The target is a YcfA-like protein from Actinomycetota, and the sequence used here may be a single domain of it. The site addressed by the binder, a nanobody, combines the target's N-terminal loop with a helix near its C-terminus and the loops on either side.

Target sequence: MSPALADLPLRKVVDALKKAGFAHVRTKGSHAVFQNADGRIVVVPQHPTVKRGTLASILRQAGLTPAEFLLLLR

Starting nanobody: EVQLVESGGRLVRTGGSLRLSCAASGFTSDIKVMGWFRQAPGKEREVVAAINLRFGITGHASFVKGRFTISRDNAKNTVYLQMNSLKPEDTAVYYCAAETATTRLNPWDFDYWGQGTQVTVSS

Backbone model:
Amino acid sequence: MSPALADLPLRKVVDALKKAGFAHVRTKGSHAVFQNADGRIVVVPQHPTVKRGTLASILRQAGLTPAEFLLLLR
Amino acid sequence: EVQLVESGGRLVRTGGSLRLSCAASGFTSDIKVMGWFRQAPGKEREVVAAINLRFGITGHASFVKGRFTISRDNAKNTVYLQMNSLKPEDTAVYYCAAETATTRLNPWDFDYWGQGTQVTVSS
């Protein structure tokens, strides 16, 4: 369990989104689009490393607090 | 508003076990994460374990993995910390905390805190 947000491999970010109920619905260019059952959309740039600033944007789109997200990374 | 009450802290010998309880009351439906934190004299408070209540996923600090387990009751109003194989360095005040929203940069700077319960592990 991490004490703070950090840059993360794309695969870890995607795995956490799936645990939070998001499914990959399409990819357009360099971006993967995820959606949950409530219709909420999260757009993820397909970089091998997701920078902390981009991660913060992804969490805001997903409606996840940093603590909620860090617990999903296990 | 949420109130948290810890119980179960006491003096135990090295190698012993202890179970802490935290009862939550008030607006508990808004709680997203509950956790156990500890603070030894002269040290910063640190997260020990937490549970993501929306997704039912738990996490434990690396220094306690395998020895401590966070769990909750079926009503989600009470969380527990089962502490096994206790060591003198586990001596600290243990706090229950809850997050309904974060307004801070630190993900472990939670909104509501209990008064704390003292755990002392003797040699």

All structures here are generated by models, and the effects on binding are predicted from them rather than measured. Residues are numbered sequentially along each chain, not by an antibody scheme.

In the starting design, the nanobody's CDR1 lies over target T65, A67, E68 and L71. CDR2 meets the same helix and reaches target A20, G63 and R74, while CDR3 spans from the start of that helix to the target's first few residues. Each variant is made from the working design, the best one so far, and is compared with it.

R54K changes a CDR2 arginine that forms a salt bridge with target E68 and a hydrogen bond to the backbone of target G63. The variant underperforms in silico. It cannot be placed reliably on the target, so its contacts are unknown. Lysine keeps the positive charge, which suggests that the reach and shape of arginine matter too: a flat guanidinium group can engage a carboxylate and a backbone carbonyl at once.

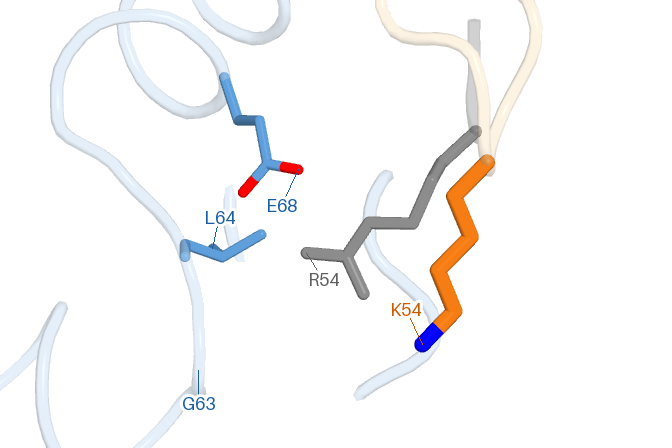
R54K beside target G63, L64 and E68, with the old side chain in gray, the new one in orange and the target's residues in blue. Throughout, dashed lines are the polar contacts of just the one model drawn; the text goes by what most predictions agree on, which may be fewer bonds.

R54N replaces the same link to target G63 and E68 with a short, neutral amide. This too underperforms in silico, and its binding geometry is uncertain. Asparagine can donate hydrogen bonds, but it cannot form a salt bridge and probably falls short of the target backbone. R54 stays.

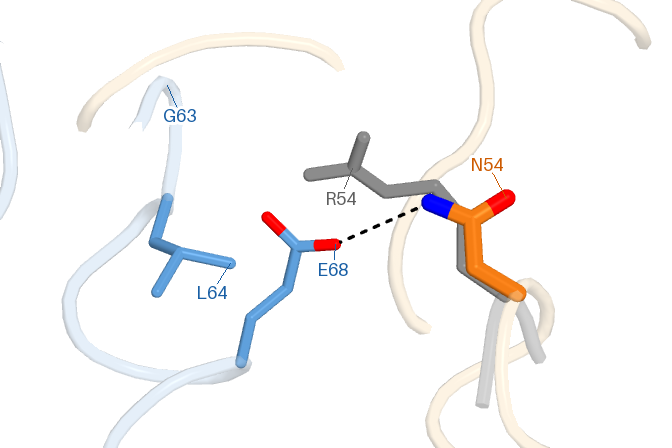
R54N near target G63, L64 and E68.

In CDR3, W108F alters a tryptophan that rests against target M1, P3 and A67 and hydrogen-bonds to the backbone of S2 and P3. In silico, the variant underperforms the working design. No dependable model of the complex emerges, but phenylalanine has a smaller ring and lacks the indole NH, and either loss could loosen the hold on the target's N-terminus.

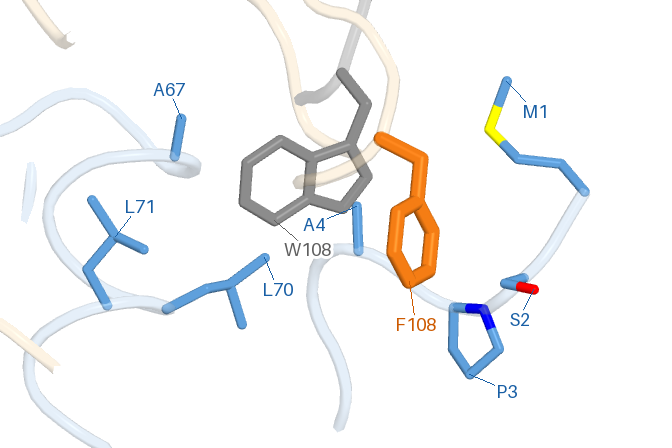
W108F among target M1 to A4, A67, L70 and L71.

E99S shortens a CDR3 glutamate that lies against target T65 and hydrogen-bonds to it. The variant underperforms by a wide margin in silico. Its position on the target is unresolved, so the reason is tentative: serine is polar, but may be too short to reach the threonine.

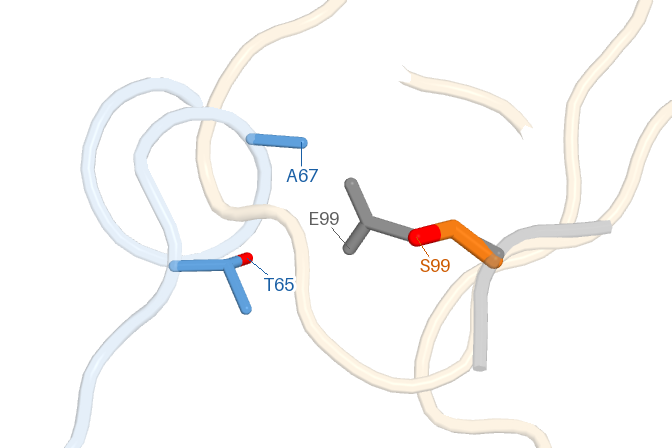
E99S, with the variant laid onto the earlier design's pose, beside target T65 and A67.

N52S changes a CDR2 asparagine that contacts target E68 and L71 and hydrogen-bonds to the E68 backbone. This variant outperforms in silico and becomes the working design. Serine only grazes those residues, but binder I57 now meets target L71 and L72, and binder L105 meets A56, while W108 loses its packing against P3. The smaller side chain may let CDR2 settle against the helix, exchanging a hydrogen bond for more useful nonpolar contact.

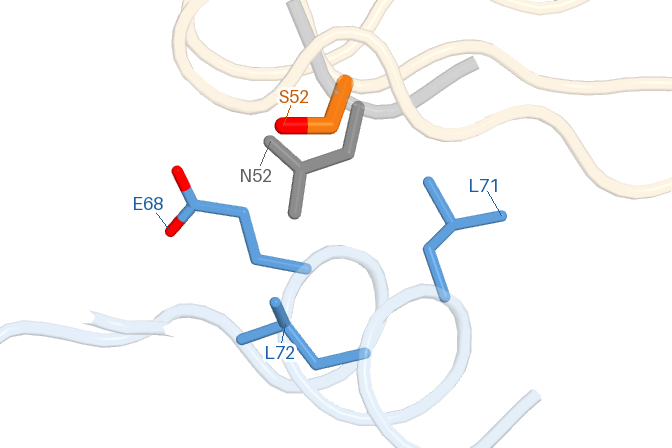
N52S facing target E68, L71 and L72.

In CDR1, K32R exchanges a lysine lying against target T65 and E68 for arginine. The two designs perform about equally in silico, and the change is not kept. Arginine retains those contacts and adds a salt bridge with E68 and a hydrogen bond to the target's G63 backbone. Elsewhere, binder L105 gains target L5 and W108 loses packing against S2. The contacts do not explain why the new polar bonds bring no net gain.

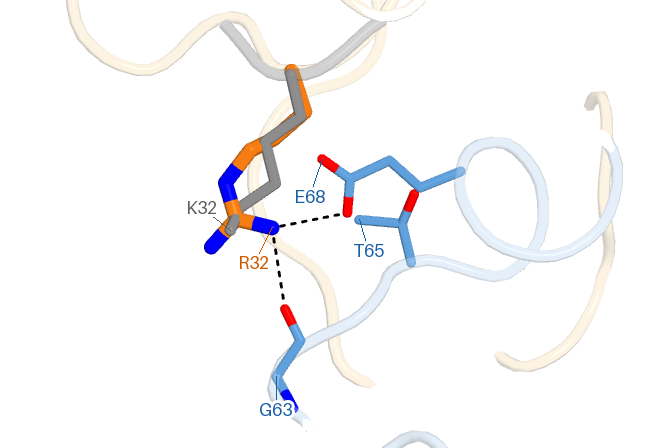
K32R beside target G63, T65 and E68.

T102Q lengthens a CDR3 threonine that leans on target T65. In silico the result is a draw, so T102 remains. Glutamine only skims the target from G63 to P66, while binder L105 picks up target L5. The threonine's contact appears to be modest or easily offset.

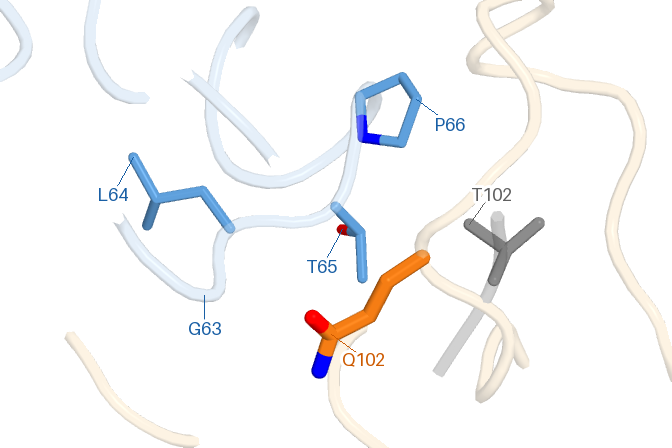
T102Q along target G63, L64, T65 and P66.

I51Y puts an aromatic ring at a CDR2 position that has only a glancing contact with target L71. Performance in silico is essentially unchanged, and the working design stands. Tyrosine is just as marginal to L71, so the added bulk probably lies outside the interface.

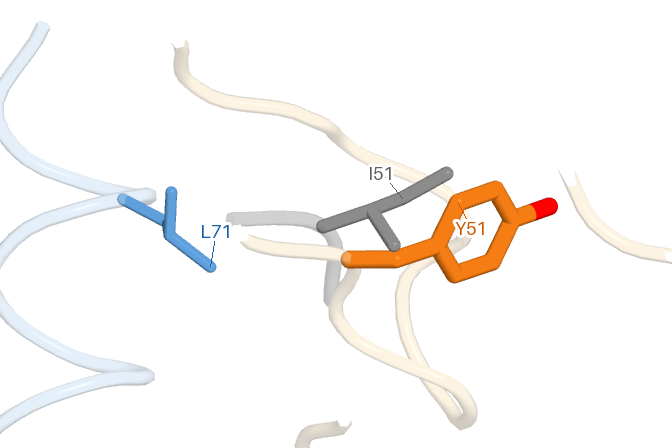
I51Y near target L71.

G59T gives a side chain to a CDR2 glycine at the fringe of target L71 and R74. The variant underperforms in silico. Threonine does contact both residues and hydrogen-bonds to R74, and binder E99 and L105 gain contacts with target A67 and L5, respectively. However, binder A50 loses L71. The branched side chain may disturb the close fit around that leucine, at a cost the added contacts do not repay.

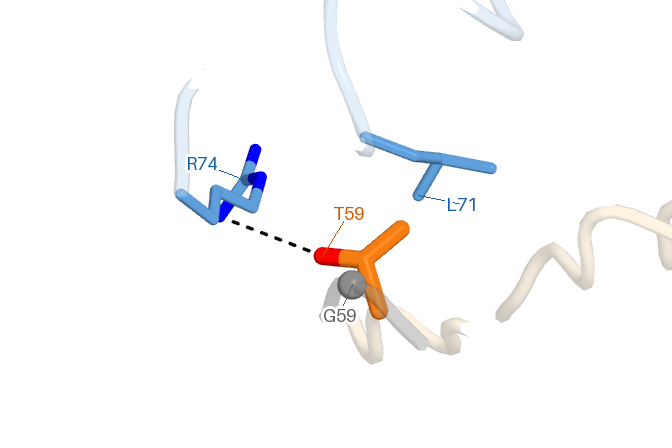
G59T beside target L71 and R74.

T102Y replaces the binder threonine next to target T65 with a large aromatic residue. The variant runs level with the working design in silico and is set aside. Tyrosine reaches a different patch, target L59, R60 and P66. With threonine, glutamine and tyrosine all faring alike, this looks like a tolerant position.

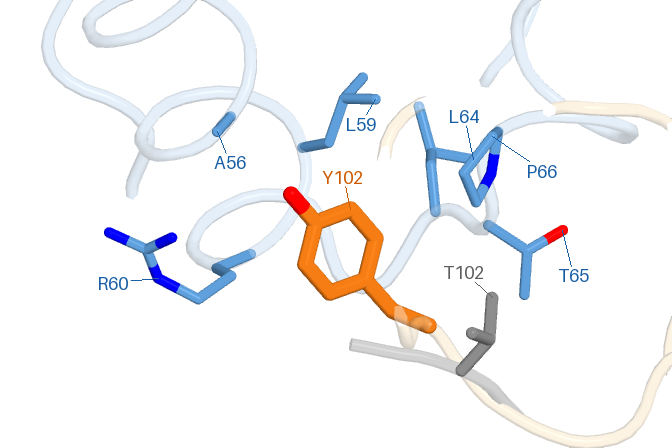
T102Y among target A56, L59, R60, L64, T65 and P66.

E99N removes the charge from the CDR3 glutamate, which in the current model rests on target T65 without a hydrogen bond. The change is neutral in silico, and E99 is retained. Asparagine makes little contact with T65, while binder P107 and W108 gain packing against target P3 and W108 loses it against S2. Charge therefore seems dispensable here. An amide may fill the space better than serine, although serine was tried in an earlier design.

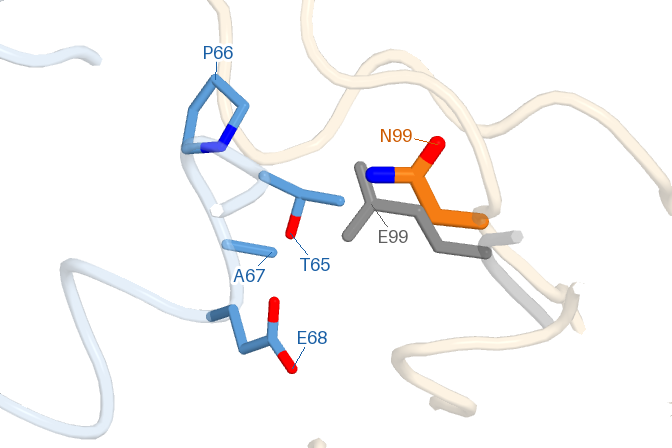
E99N beside target T65, P66, A67 and E68.

P107I changes a CDR3 proline seated against target P66, A67 and L70. In silico, the variant neither outperforms nor underperforms, so proline stays. Isoleucine keeps L70 but shifts toward target A4 and L5, and its backbone hydrogen-bonds to that of P3. Among other adjustments, binder E99 gains a hydrogen bond to the target's A67 backbone, while K32 loses target E68 and A50 loses L71. The gains and losses plausibly cancel.

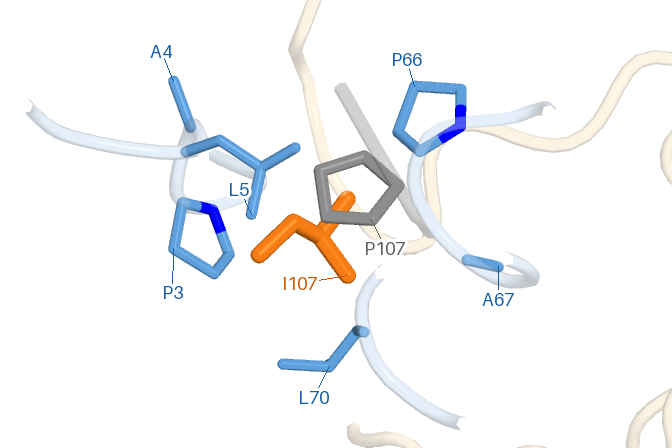
P107I among target P3, A4, L5, P66, A67 and L70.

I57A trims a CDR2 isoleucine that contacts target L71 and L72. The variant outperforms the working design in silico, and the change is carried forward with N52S. Alanine keeps only L71. In CDR3, P107 and W108 gain packing against target P3, while L105 loses it against A56 and W108 against S2. The contacts give no clear explanation, though a smaller residue may relieve crowding between CDR2 and the helix.

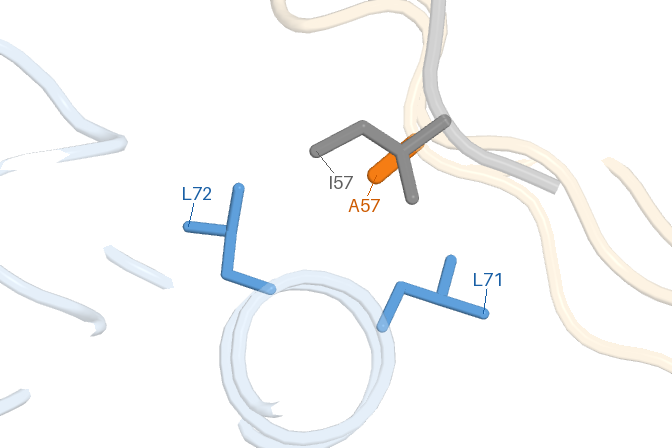
I57A facing target L71 and L72.

W108Q replaces the tryptophan that now covers target M1, P3 and A67 and hydrogen-bonds to the S2 backbone. The variant underperforms severely in silico. Glutamine retains only a faint contact with S2. Taken with W108F, this suggests that neither a hydrogen-bond donor nor a smaller aromatic ring is enough, and that the target's N-terminus favors the broad indole, which offers both surface and a donor.

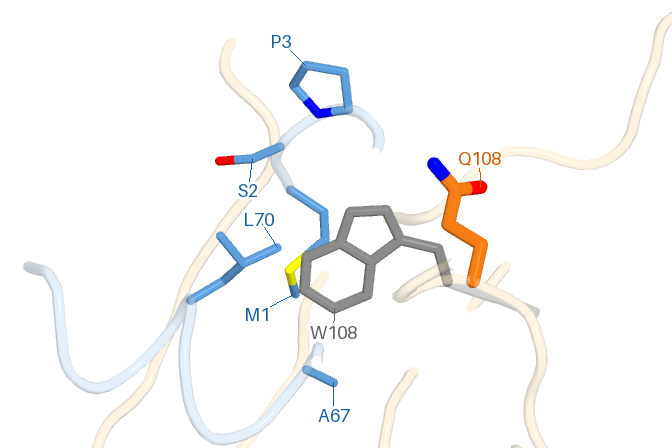
W108Q among target M1, S2, P3, A67 and L70.

L105I moves the branch point of a CDR3 leucine that sits loosely by target L5, A56 and P66. It makes no appreciable difference in silico and is not adopted. Isoleucine stays in light contact with L5 and P66, and so loose a fit probably cannot distinguish the isomers.

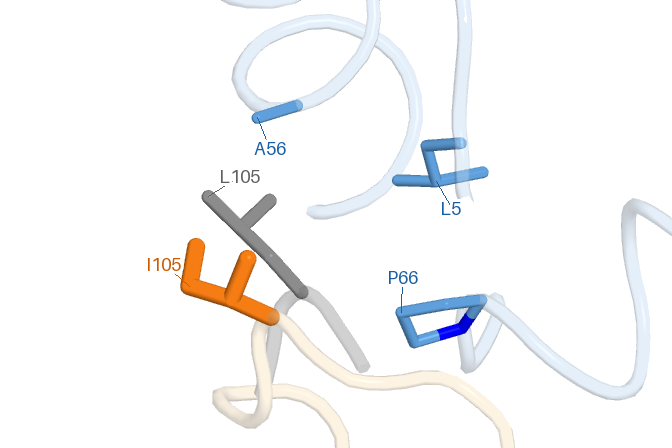
L105I near target L5, A56 and P66.

K32R is now made in the design carrying both N52S and I57A, where the lysine contacts only target E68. Here it strongly outperforms in silico and joins the working design. Arginine lies against E68, forms a salt bridge with it and hydrogen-bonds to the target's G63 backbone. Binder V33 also gains target L71, while P107 loses P3. The same polar bonds appeared in the earlier K32R variant without benefit, and only I57A separates the two. Trimming CDR2 may allow a seating in which those bonds pay off, though the contacts alone do not establish this. A change that is neutral in one design can matter in a close relative.

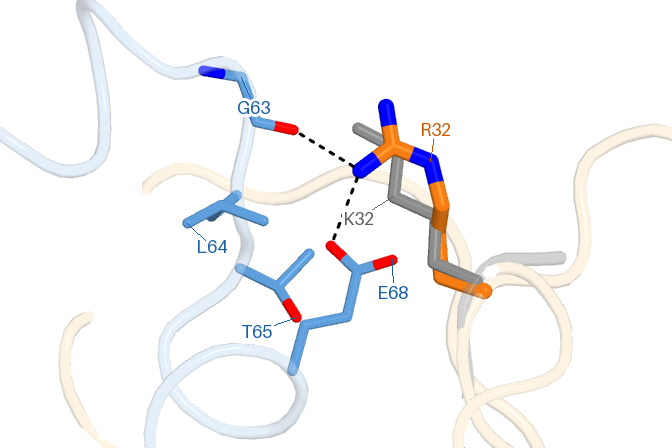
K32R beside target G63, L64, T65 and E68.

F55L reduces a CDR2 phenylalanine that sits in a nonpolar patch formed by target A20, L64 and L72. In silico it underperforms. Leucine reaches only L72, and neighboring binder R54 loses its hydrogen bond to target G63. The ring probably both spans the patch and steadies the loop that presents the arginine.

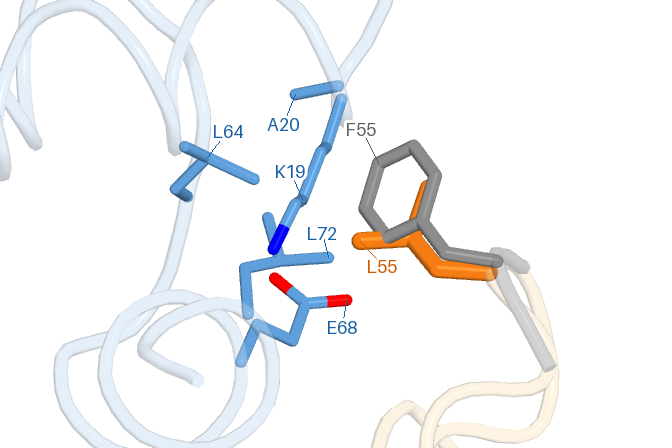
F55L among target K19, A20, L64, E68 and L72.

E99I puts a branched hydrocarbon in place of the glutamate, which in this working design both touches target T65 and hydrogen-bonds to it. The variant underperforms in silico. Isoleucine leaves T65 and only brushes A67, and binder F110 loses its own contact with A67. New contacts from binder R32 to T65 and from A57 to L72 do not compensate. Across the variants at this position, a polar side chain longer than serine seems the best fit.

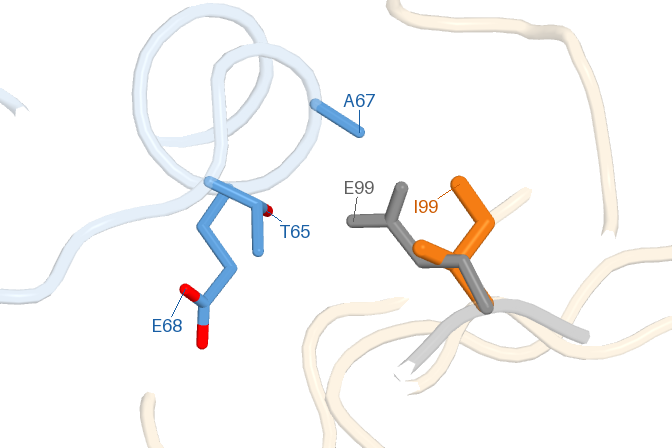
E99I beside target T65, A67 and E68.

A57W places the largest side chain where the binder's alanine touches target L71. The result underperforms the working design in silico. Tryptophan spreads over target A20, E68, L71 and L72, but binder F55 loses A20 and L72. The new ring apparently competes for a patch that phenylalanine already fills well, in keeping with the earlier preference for alanine over isoleucine.

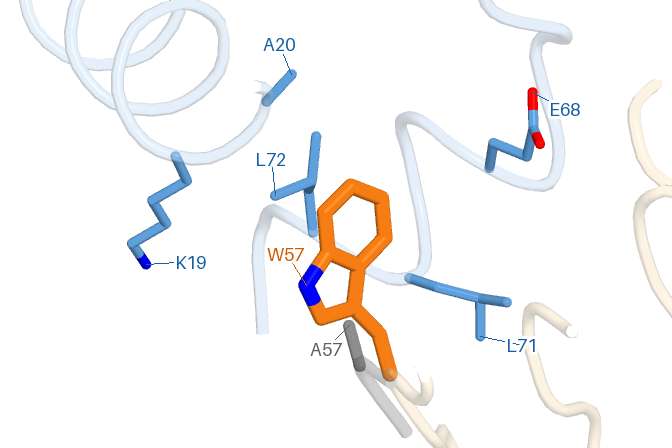
A57W among target K19, A20, E68, L71 and L72.

The best design of the series carries K32R, N52S and I57A. It far outperforms the starting nanobody in silico, and its interface is predicted with confidence.

Final nanobody: EVQLVESGGRLVRTGGSLRLSCAASGFTSDIRVMGWFRQAPGKEREVVAAISLRFGATGHASFVKGRFTISRDNAKNTVYLQMNSLKPEDTAVYYCAAETATTRLNPWDFDYWGQGTQVTVSS

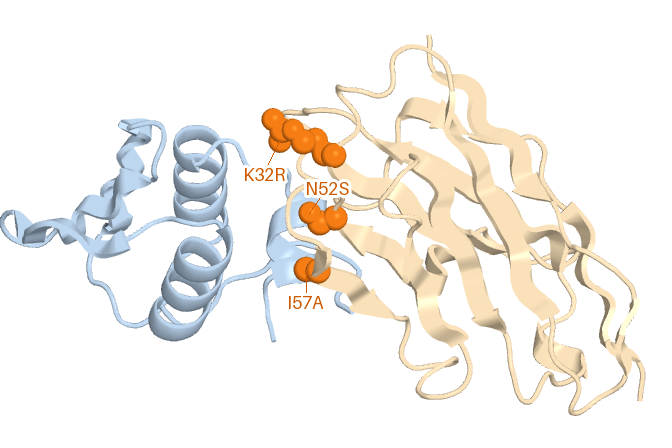
The whole final complex, with the target in pale blue, the binder in pale orange and the side chains that differ from the start as orange spheres.

The predictions favor a binder that meets target E68 and the G63 backbone with arginines at positions 32 and 54, where positive charge alone appears to do less. They favor aromatic anchors on either side of the helix: F55 in the patch of target A20, L64 and L72, and W108 against the target's N-terminus. Between these, binder V33, A50, P107 and F110 cover the nonpolar face around target A67, L70 and L71, and position 99 is best served by a polar residue such as glutamate or asparagine near target T65. Binder positions 51, 102, 105 and 107 tolerate the replacements tried, without gain.

Close to target L71, the predictions prefer small binder residues: serine at 52, alanine at 57 and glycine at 59. They argue against shrinking the aromatic anchors, replacing R54, putting serine or isoleucine at 99, and adding bulk to CDR2 that wins contacts of its own by displacing those of its neighbors.